# Minibinder interface with a PaaI family thioesterase

The target is a bacterial thioesterase of the PaaI family. Its binding site combines helix, strand and loop residues, many of them aromatic or aliphatic. All structures and binding effects described here are computed predictions, not measurements.

Target sequence: MLEKAVPIIEKTGVKIIGLKDRYAKIVMPFETNINHIGIMYGGSLFILAEFSGGVIYYVSFDSSKFFPIVKEVSIRYRRPAMTDVTLEVALEEEEVQEIQEAADREGKKDWVMDLELKDANGEVCSVVHGTWQLRKFPDKE

Starting minibinder, 82 residues: SDEISEKAAQAILNFVADPFVLLPTDEEQAEYKEQAAEKYKALYGEALKNAKTPDDYEVVGLYAFFAEFFKNVAEYYRIMAQ

Structure prediction before any mutation:
């Protein structure tokens, strides 16, 4: 029996629909996230954006050495979303290496992402600028 | 090579869910992460007890990993609190 999701998150129905090395695709369903005027609730779009950092961290960085912090996430709502909304996020191998090397050397390193939230037609409905931080666990020797 | 199971995807989502809980001190953060580690340790034990399929064992492995992860984060905050 799987653990129960955080109740508010479970009610959104957000799902990871693609996950591989340095890549994630997440969907926020429309049906369960409609606001009072018939478009997707802006808070649900923010949840999608905010989750991207943790999800991409999980498949990109060495979790035996580092953990993530979310520092700031900014979302601009460009047009109403009236379908499911997807977010695709990826980090290049060189980016991951540079971030981890800096965090290993300095104890922490910010990484920034600029992301697009797209409706089912591929139209960008929101844009995100966010800053996360990778922090190094203390040495255990 | 294997695609992620729905069970594993949900477990990962729960693991990365960042509650909007602001905790004022490193000690409070450490306490919260210790509780998270104990939660995943319990989930690990229950999942292992009931595991039957390869997908079940994938989730068992995730819970073992999440428990160790939060233990390490808690240790980080315990050190920062000193």
């Amino acid at each position: 029996m799987l653990e129960k999701a955080v109740p508010i998150i479970e009610k959104t129905g957000v799902k990871i629909i693609g996950l591989k090395d340095r890549y994630a695709k997440i969907v926020m369903p429309f049906e369960t996230n409609i606001n009072h005027i018939g478009i997707m609730y802006g808070g649900s779009l923010f949840i999608l954006a905010e989750f991207s950092g943790g999800v991409i961290y999980y498949v990109s960085f060495d979790s035996s050495k580092f953990f993530p912090i979310v520092k700031e996430v900014s979302i601009r709502y460009r047009r109403p979303a009236m379908t499911d909304v997807t977010l695709e996020v990826a980090l290049e191998e060189e980016e991951v290496q540079e971030i981890q090397e800096a965090a290993d050397r300095e104890g922490k390193k910010d990484w920034v992402m600029d992301l697009e939230l797209k409706d089912a037609n591929g139209e960008v409905c929101s844009v995100v600028h966010g800053t996360w931080q990778l922090r190094k666990f203390p040495d255990k020797e | 090579s294997d695609e992620i199971s729905e069970k594993a995807a949900q477990a990962i989502l729960n693991f990365v869910a960042d509650p909007f809980v602001l905790l004022p001190t490193d000690e409070e953060q450490a306490e919260y992460k210790e509780q998270a580690a104990e939660k995943y340790k319990a989930l690990y034990g229950e999942a292992l007890k009931n595991a039957k399929t390869p997908d079940d064992y994938e989730v068992v492995g995730l819970y073992a990993f999440f428990a160790e992860f939060f233990k390490n984060v808690a240790e980080y905050y315990r050190i920062m609190a000193q």

At the start, binder helix 1 lays Ile12, Leu13, Phe15, Val16 and Ala17 across a target surface that includes Ile16, Phe51, Gly54 and Tyr58. Binder helix 3 gathers Phe69, Val73, Tyr76 and Tyr77 around target Phe67. Each variant is made from, and compared with, the reference: the best design so far, initially the starting one.

## The contact faces of helices 1 and 3

Carrying leucine 13 to tyrosine, aspartate 18 to glutamate and glutamate 68 to alanine, the binder is predicted to bind far worse than the reference. Only Leu13 had substantial contacts, with target Val14, Lys15, Ile16 and Phe51. The variant cannot be placed reliably, so no single replacement can be blamed.

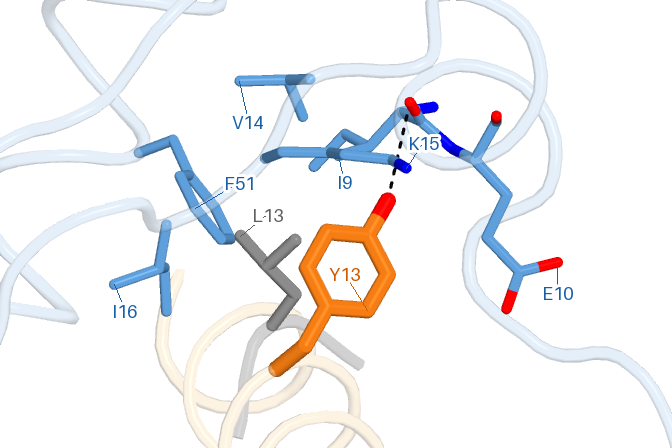
Leucine 13 to tyrosine near target Val14, Ile16 and Phe51, with the old side chain gray, the new one orange and target residues blue. The close-ups each come from a single predicted structure, whose polar contacts are dashed; the text counts only contacts that most of the models share.

With leucine 13 to tyrosine, phenylalanine 65 to leucine and glutamate 75 to tyrosine, predicted binding suffers. Binder Tyr13 hydrogen-bonds to the backbone of target Val14 but loses target Lys15, and binder Leu65 only grazes target Ser63, where phenylalanine packed. New packing of binder Tyr75 against target Pro138 and Lys140 apparently does not compensate.

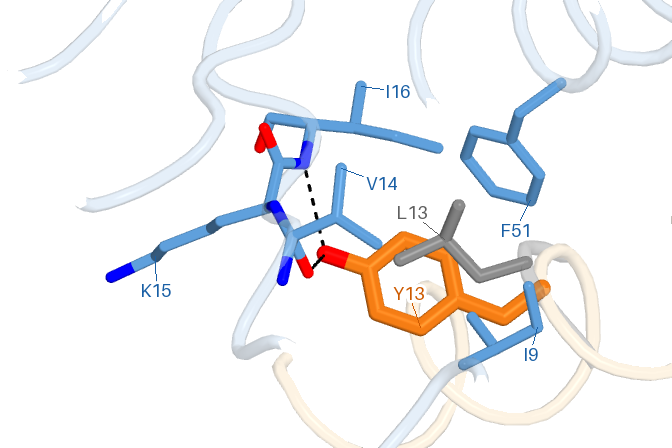
Leucine 13 to tyrosine among target Val14, Lys15, Ile16 and Phe51.

In the valine 16 to tyrosine variant, modelled recognition of the target is far poorer than in the reference. Valine sits against target Gly54 and Val55. Tyrosine trades target Val55 for Tyr57 and Tyr58, while binder Phe15 loses its hold on that same Tyr58. The ring is probably too large for a spot where the helices approach closely.

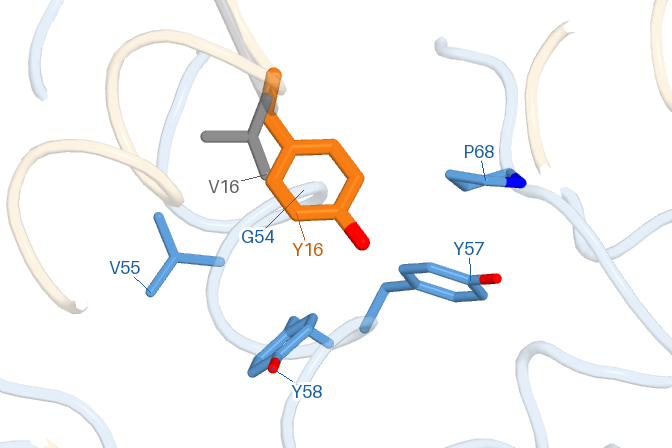
Valine 16 to tyrosine beside target Gly54, Val55, Tyr57 and Tyr58.

The binder bearing alanine 9 to glycine is expected to perform like the reference. Either residue only brushes target Ile16, so the methyl group seems dispensable. The reference is unchanged.

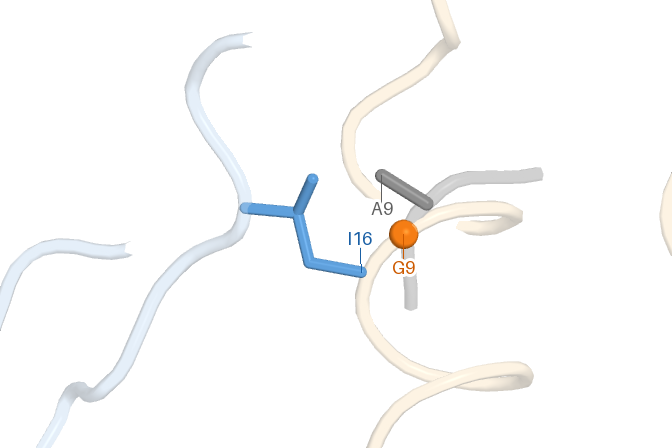
Alanine 9 to glycine next to target Ile16.

Carrying tyrosine 76 to methionine, the binder is computed to bind far worse than the reference. Methionine keeps target Phe67 and Pro138 but loses Arg135. Binder Phe69 also parts from target Tyr57, and binder Tyr77 from target Phe67, suggesting that the broad, rigid ring helps seat this whole face of helix 3.

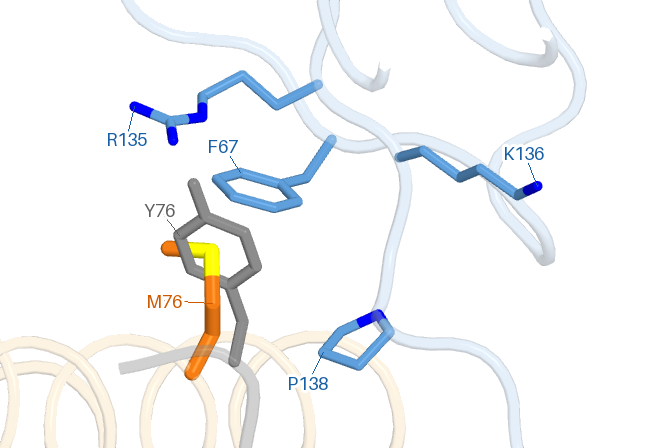
Tyrosine 76 to methionine with target Phe67, Arg135 and Pro138.

With leucine 13 to valine, tyrosine 40 to isoleucine and asparagine 72 to methionine, predicted binding suffers greatly. The binder adopts a different pose: its residue 13 moves to target Phe137, while its residue 72 leaves that ring for target Val14 and Phe51. Binder position 40 makes no lasting contact either way. The altered hydrophobic pattern may no longer specify the original orientation.

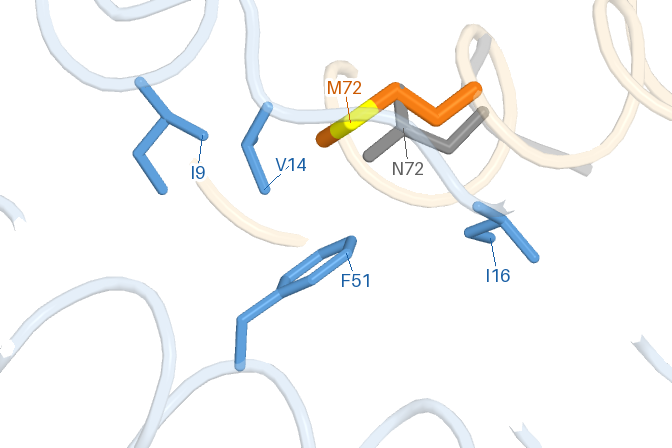
Asparagine 72 to methionine near target Val14 and Phe51, with the old binder laid onto the variant's pose.

In the variant with lysine 7 to arginine, phenylalanine 20 to valine and tyrosine 77 to isoleucine, modelled recognition is far poorer than in the reference. No dependable pose emerges. Of the original residues, only Tyr77 had a steady contact, with target Phe67. Losing that aromatic pairing may contribute, but its effect is not isolated.

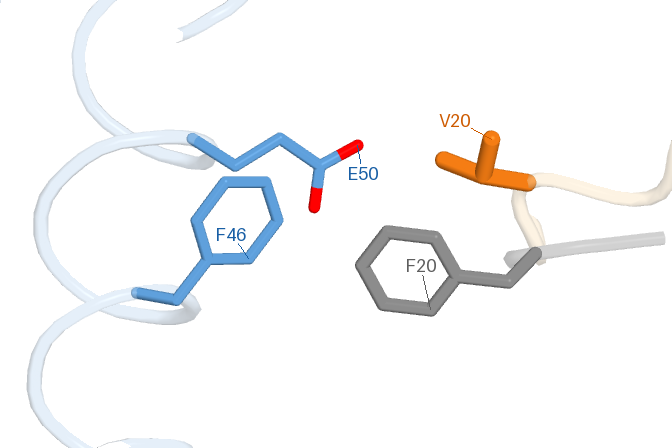
Phenylalanine 20 to valine with target Phe46 and Glu50.

The binder bearing isoleucine 12 to tyrosine, phenylalanine 69 to valine and asparagine 72 to tyrosine is predicted to fall far short of the reference. Its placement is uncertain. Both contact helices are altered at once: binder Ile12 had rested on target Ile16 and Tyr58, and binder Phe69 and Asn72 had shared target Phe137.

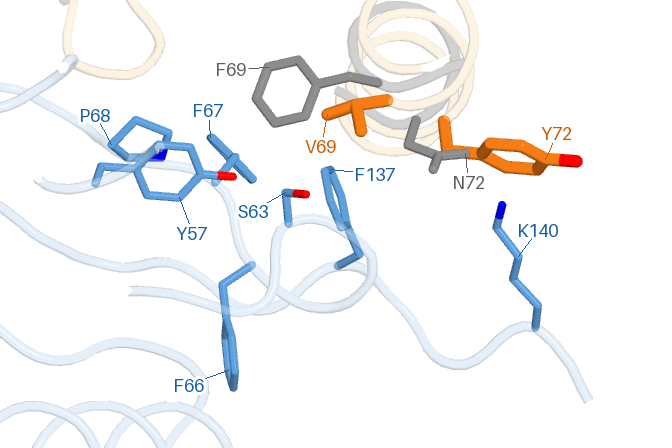
Asparagine 72 to tyrosine and phenylalanine 69 to valine, laid onto the reference pose near target Tyr57, Phe67 and Phe137.

Carrying phenylalanine 69 to serine, the binder is expected to bind worse than the reference. Phenylalanine nestles among target Tyr57, Phe67 and Phe137, whereas serine scarcely reaches the last of these. A small polar side chain presumably leaves this aromatic cluster unfilled.

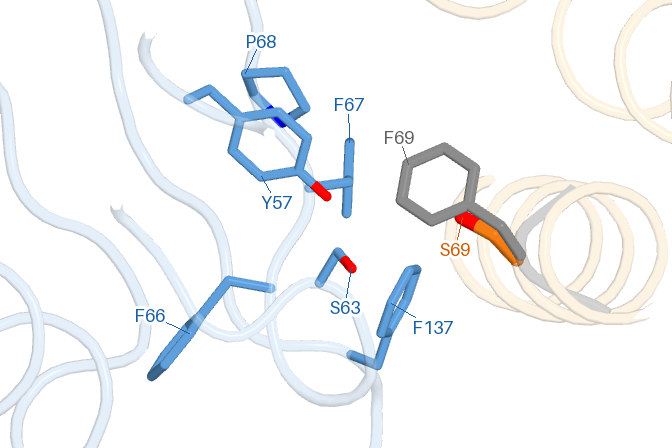
Phenylalanine 69 to serine among target Tyr57, Phe67 and Phe137.

With valine 16 to glutamine, alanine 17 to tryptophan and phenylalanine 69 to isoleucine, computed binding suffers greatly. There is no trustworthy pose to inspect. Binder Val16 and Ala17 had fitted against target Gly54, Val55 and Phe51, so crowding there may compound the loss of the ring at binder position 69.

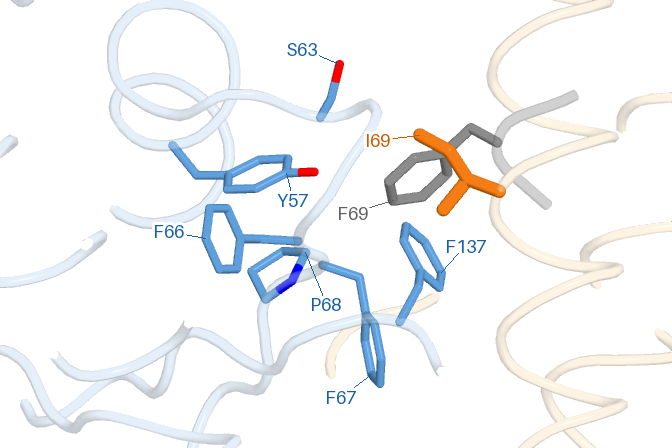
Phenylalanine 69 to isoleucine among target Tyr57, Phe67 and Phe137.

## The far end of helix 1 and the interface rim

In the proline 19 to methionine variant, predicted recognition is greatly improved over the reference. Proline had no stable contact, while methionine lies against target Tyr57 and Pro68. Binder Phe20 now meets target Gly54, and binder Asp2 forms a backbone-to-backbone hydrogen bond with target Leu19, although binder Leu13 loses target Phe51. Proline lacks the amide hydrogen used in helical bonding, so its removal may let helix 1 settle better. This variant becomes the reference.

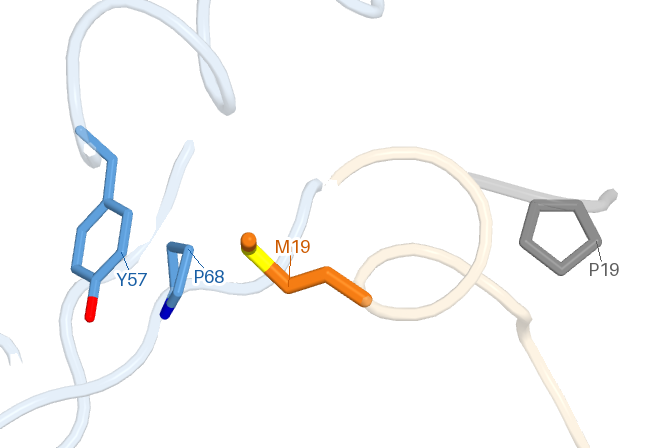
Proline 19 to methionine beside target Tyr57 and Pro68, with the old binder laid onto the variant's pose.

The binder bearing glutamate 6 to histidine, asparagine 14 to leucine and methionine 19 to isoleucine is predicted to perform like the reference. Binder positions 6 and 14 remain marginal, and Ile19 keeps target Pro68 without target Tyr57. This fits the idea that losing proline matters more than having methionine specifically. None of the three is kept.

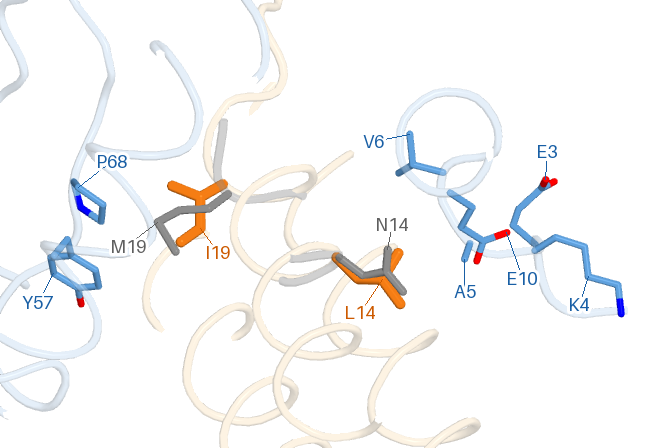
Asparagine 14 to leucine and methionine 19 to isoleucine with target Val6, Glu10, Tyr57 and Pro68.

Carrying glutamate 3 to tyrosine, alanine 9 to glycine and asparagine 72 to arginine, the binder is modelled to bind better than the reference. The longer Arg72 stays against target Phe137 and adds a hydrogen bond to the backbone of target Ser64. Binder Tyr3 and Gly9 only skim target Leu19 and Ile16, respectively. The new bond is a plausible contributor, but no variant isolates it. All three replacements pass into the new reference.

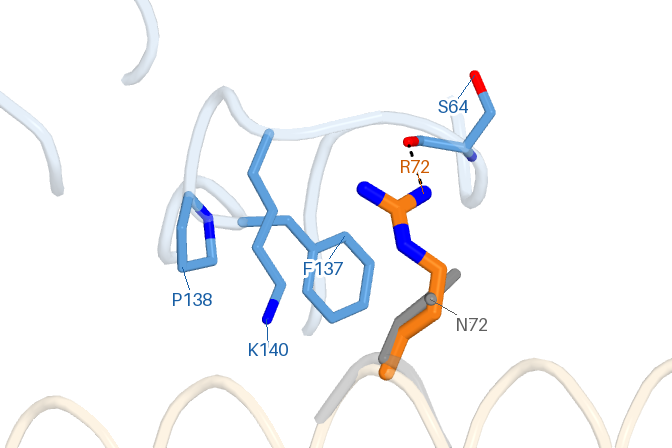
Asparagine 72 to arginine with target Ser64, Phe137 and Lys140.

With asparagine 14 to glutamine, predicted binding is essentially unaffected. Asparagine grazed target Glu10, and the longer glutamine reaches target Val6. Binder Leu13 regains target Phe51, but binder Glu6 loses a salt bridge to target Lys15. Gains and losses may cancel, and asparagine stays.

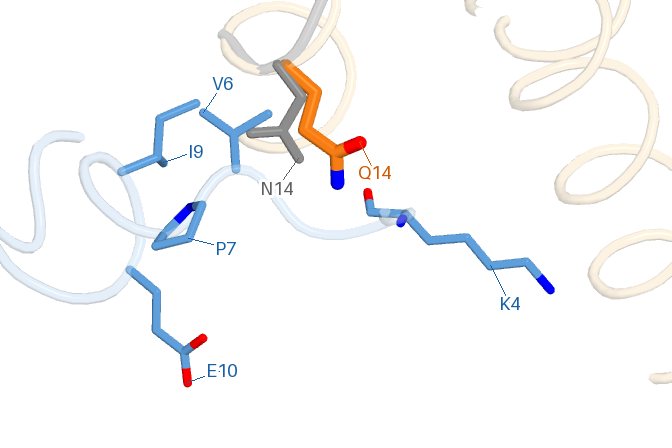
Asparagine 14 to glutamine near target Val6 and Glu10.

In the phenylalanine 15 to tryptophan variant, computed recognition is about equal to that of the reference. The larger ring turns a glancing contact with target Tyr58 into packing on both it and target Tyr57. However, binder Met19 loses that Tyr57 contact and binder Val16 loses target Val55, so packing seems merely redistributed. Phenylalanine stays.

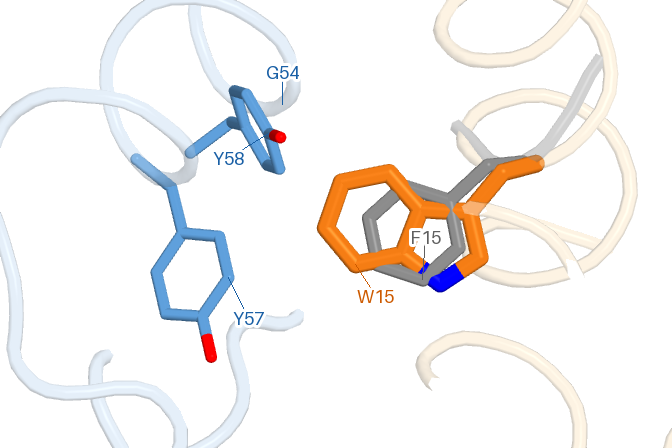
Phenylalanine 15 to tryptophan beside target Gly54, Tyr57 and Tyr58.

The binder bearing glutamate 75 to isoleucine is expected to match the reference. A faint contact with target Lys140 gives way to an equally faint one with target Pro138. This rim position appears to care little about charge, and the replacement is not kept.

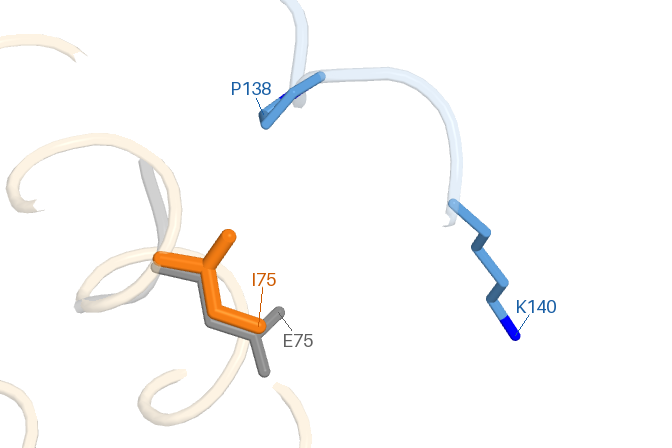
Glutamate 75 to isoleucine near target Pro138 and Lys140.

## Helix 1 against the target's helix and strands

Carrying alanine 17 to isoleucine, phenylalanine 20 to isoleucine and tyrosine 32 to isoleucine, the binder is predicted to bind worse than the reference. There, binder Phe20 occupies a pocket of target Glu50, Gly54, Pro68, Ile69, Val70 and Trp132. Isoleucine retains only Glu50 and Val70 of these and adds target Phe51. Binder Ile17 gains target Val6 and Ile9, while binder position 32 has no steady contact. An underfilled pocket is a likely cause, though the three effects cannot be separated.

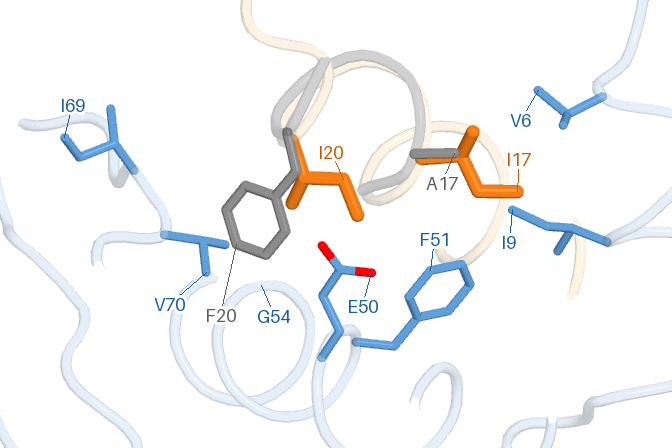
Phenylalanine 20 to isoleucine and alanine 17 to isoleucine with target Val6, Glu50, Phe51 and Val70.

With glutamine 10 to methionine, modelled binding hardly changes. Both side chains only brush target Val14, so the added hydrophobic surface probably finds little to bury against. Glutamine stays.

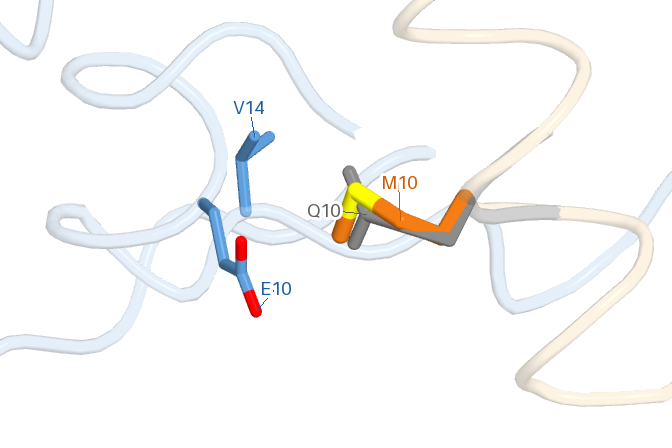
Glutamine 10 to methionine near target Glu10 and Val14.

In the glycine 9 to aspartate variant, predicted recognition is poorer than in the reference. Glycine hardly met target Ile16, whereas aspartate hydrogen-bonds to its backbone and packs against it and target Lys15. Binder Asp2 loses target Gly18, but the contacts, mostly gains, do not explain the result. Burying a charge beside the strand may cost more than it returns.

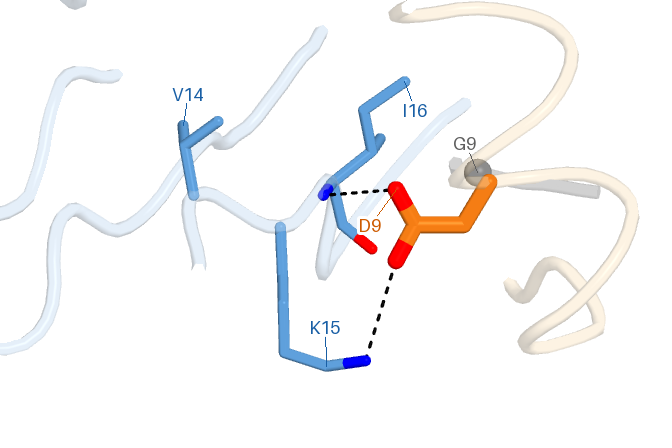
Glycine 9 to aspartate beside target Val14, Lys15 and Ile16.

## The whole interface

The best design overall carries glutamate 3 to tyrosine, alanine 9 to glycine, proline 19 to methionine and asparagine 72 to arginine. It is predicted to bind far better than the start, through a confidently modelled interface.

Final sequence: SDYISEKAGQAILNFVADMFVLLPTDEEQAEYKEQAAEKYKALYGEALKNAKTPDDYEVVGLYAFFAEFFKRVAEYYRIMAQ

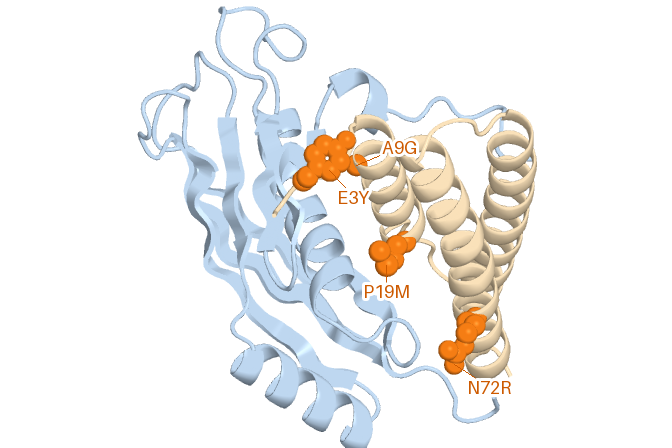
The final complex, with the target pale blue, the binder pale orange and side chains that differ from the start as orange spheres.

On binder helix 1, the predictions favor aliphatic residues at 12 and 13 over target Ile16, and a compact valine at 16 against target Gly54. They favor methionine, or apparently isoleucine, at binder position 19 against target Pro68, and probably phenylalanine at 20 to fill the pocket beside target Trp132.

On binder helix 3, they favor aromatic rings at 69 and 76, and possibly 77, around target Phe67. Arginine at binder position 72, reaching the backbone of target Ser64, belongs to the favored combination.

Binder positions 10, 14, 15 and 75 tolerate the replacements tried, with no predicted gain. The binder features that the predictions argue against are proline at 19, a bulky ring at 16, aspartate at 9, and loss of the rings at 69 or 76.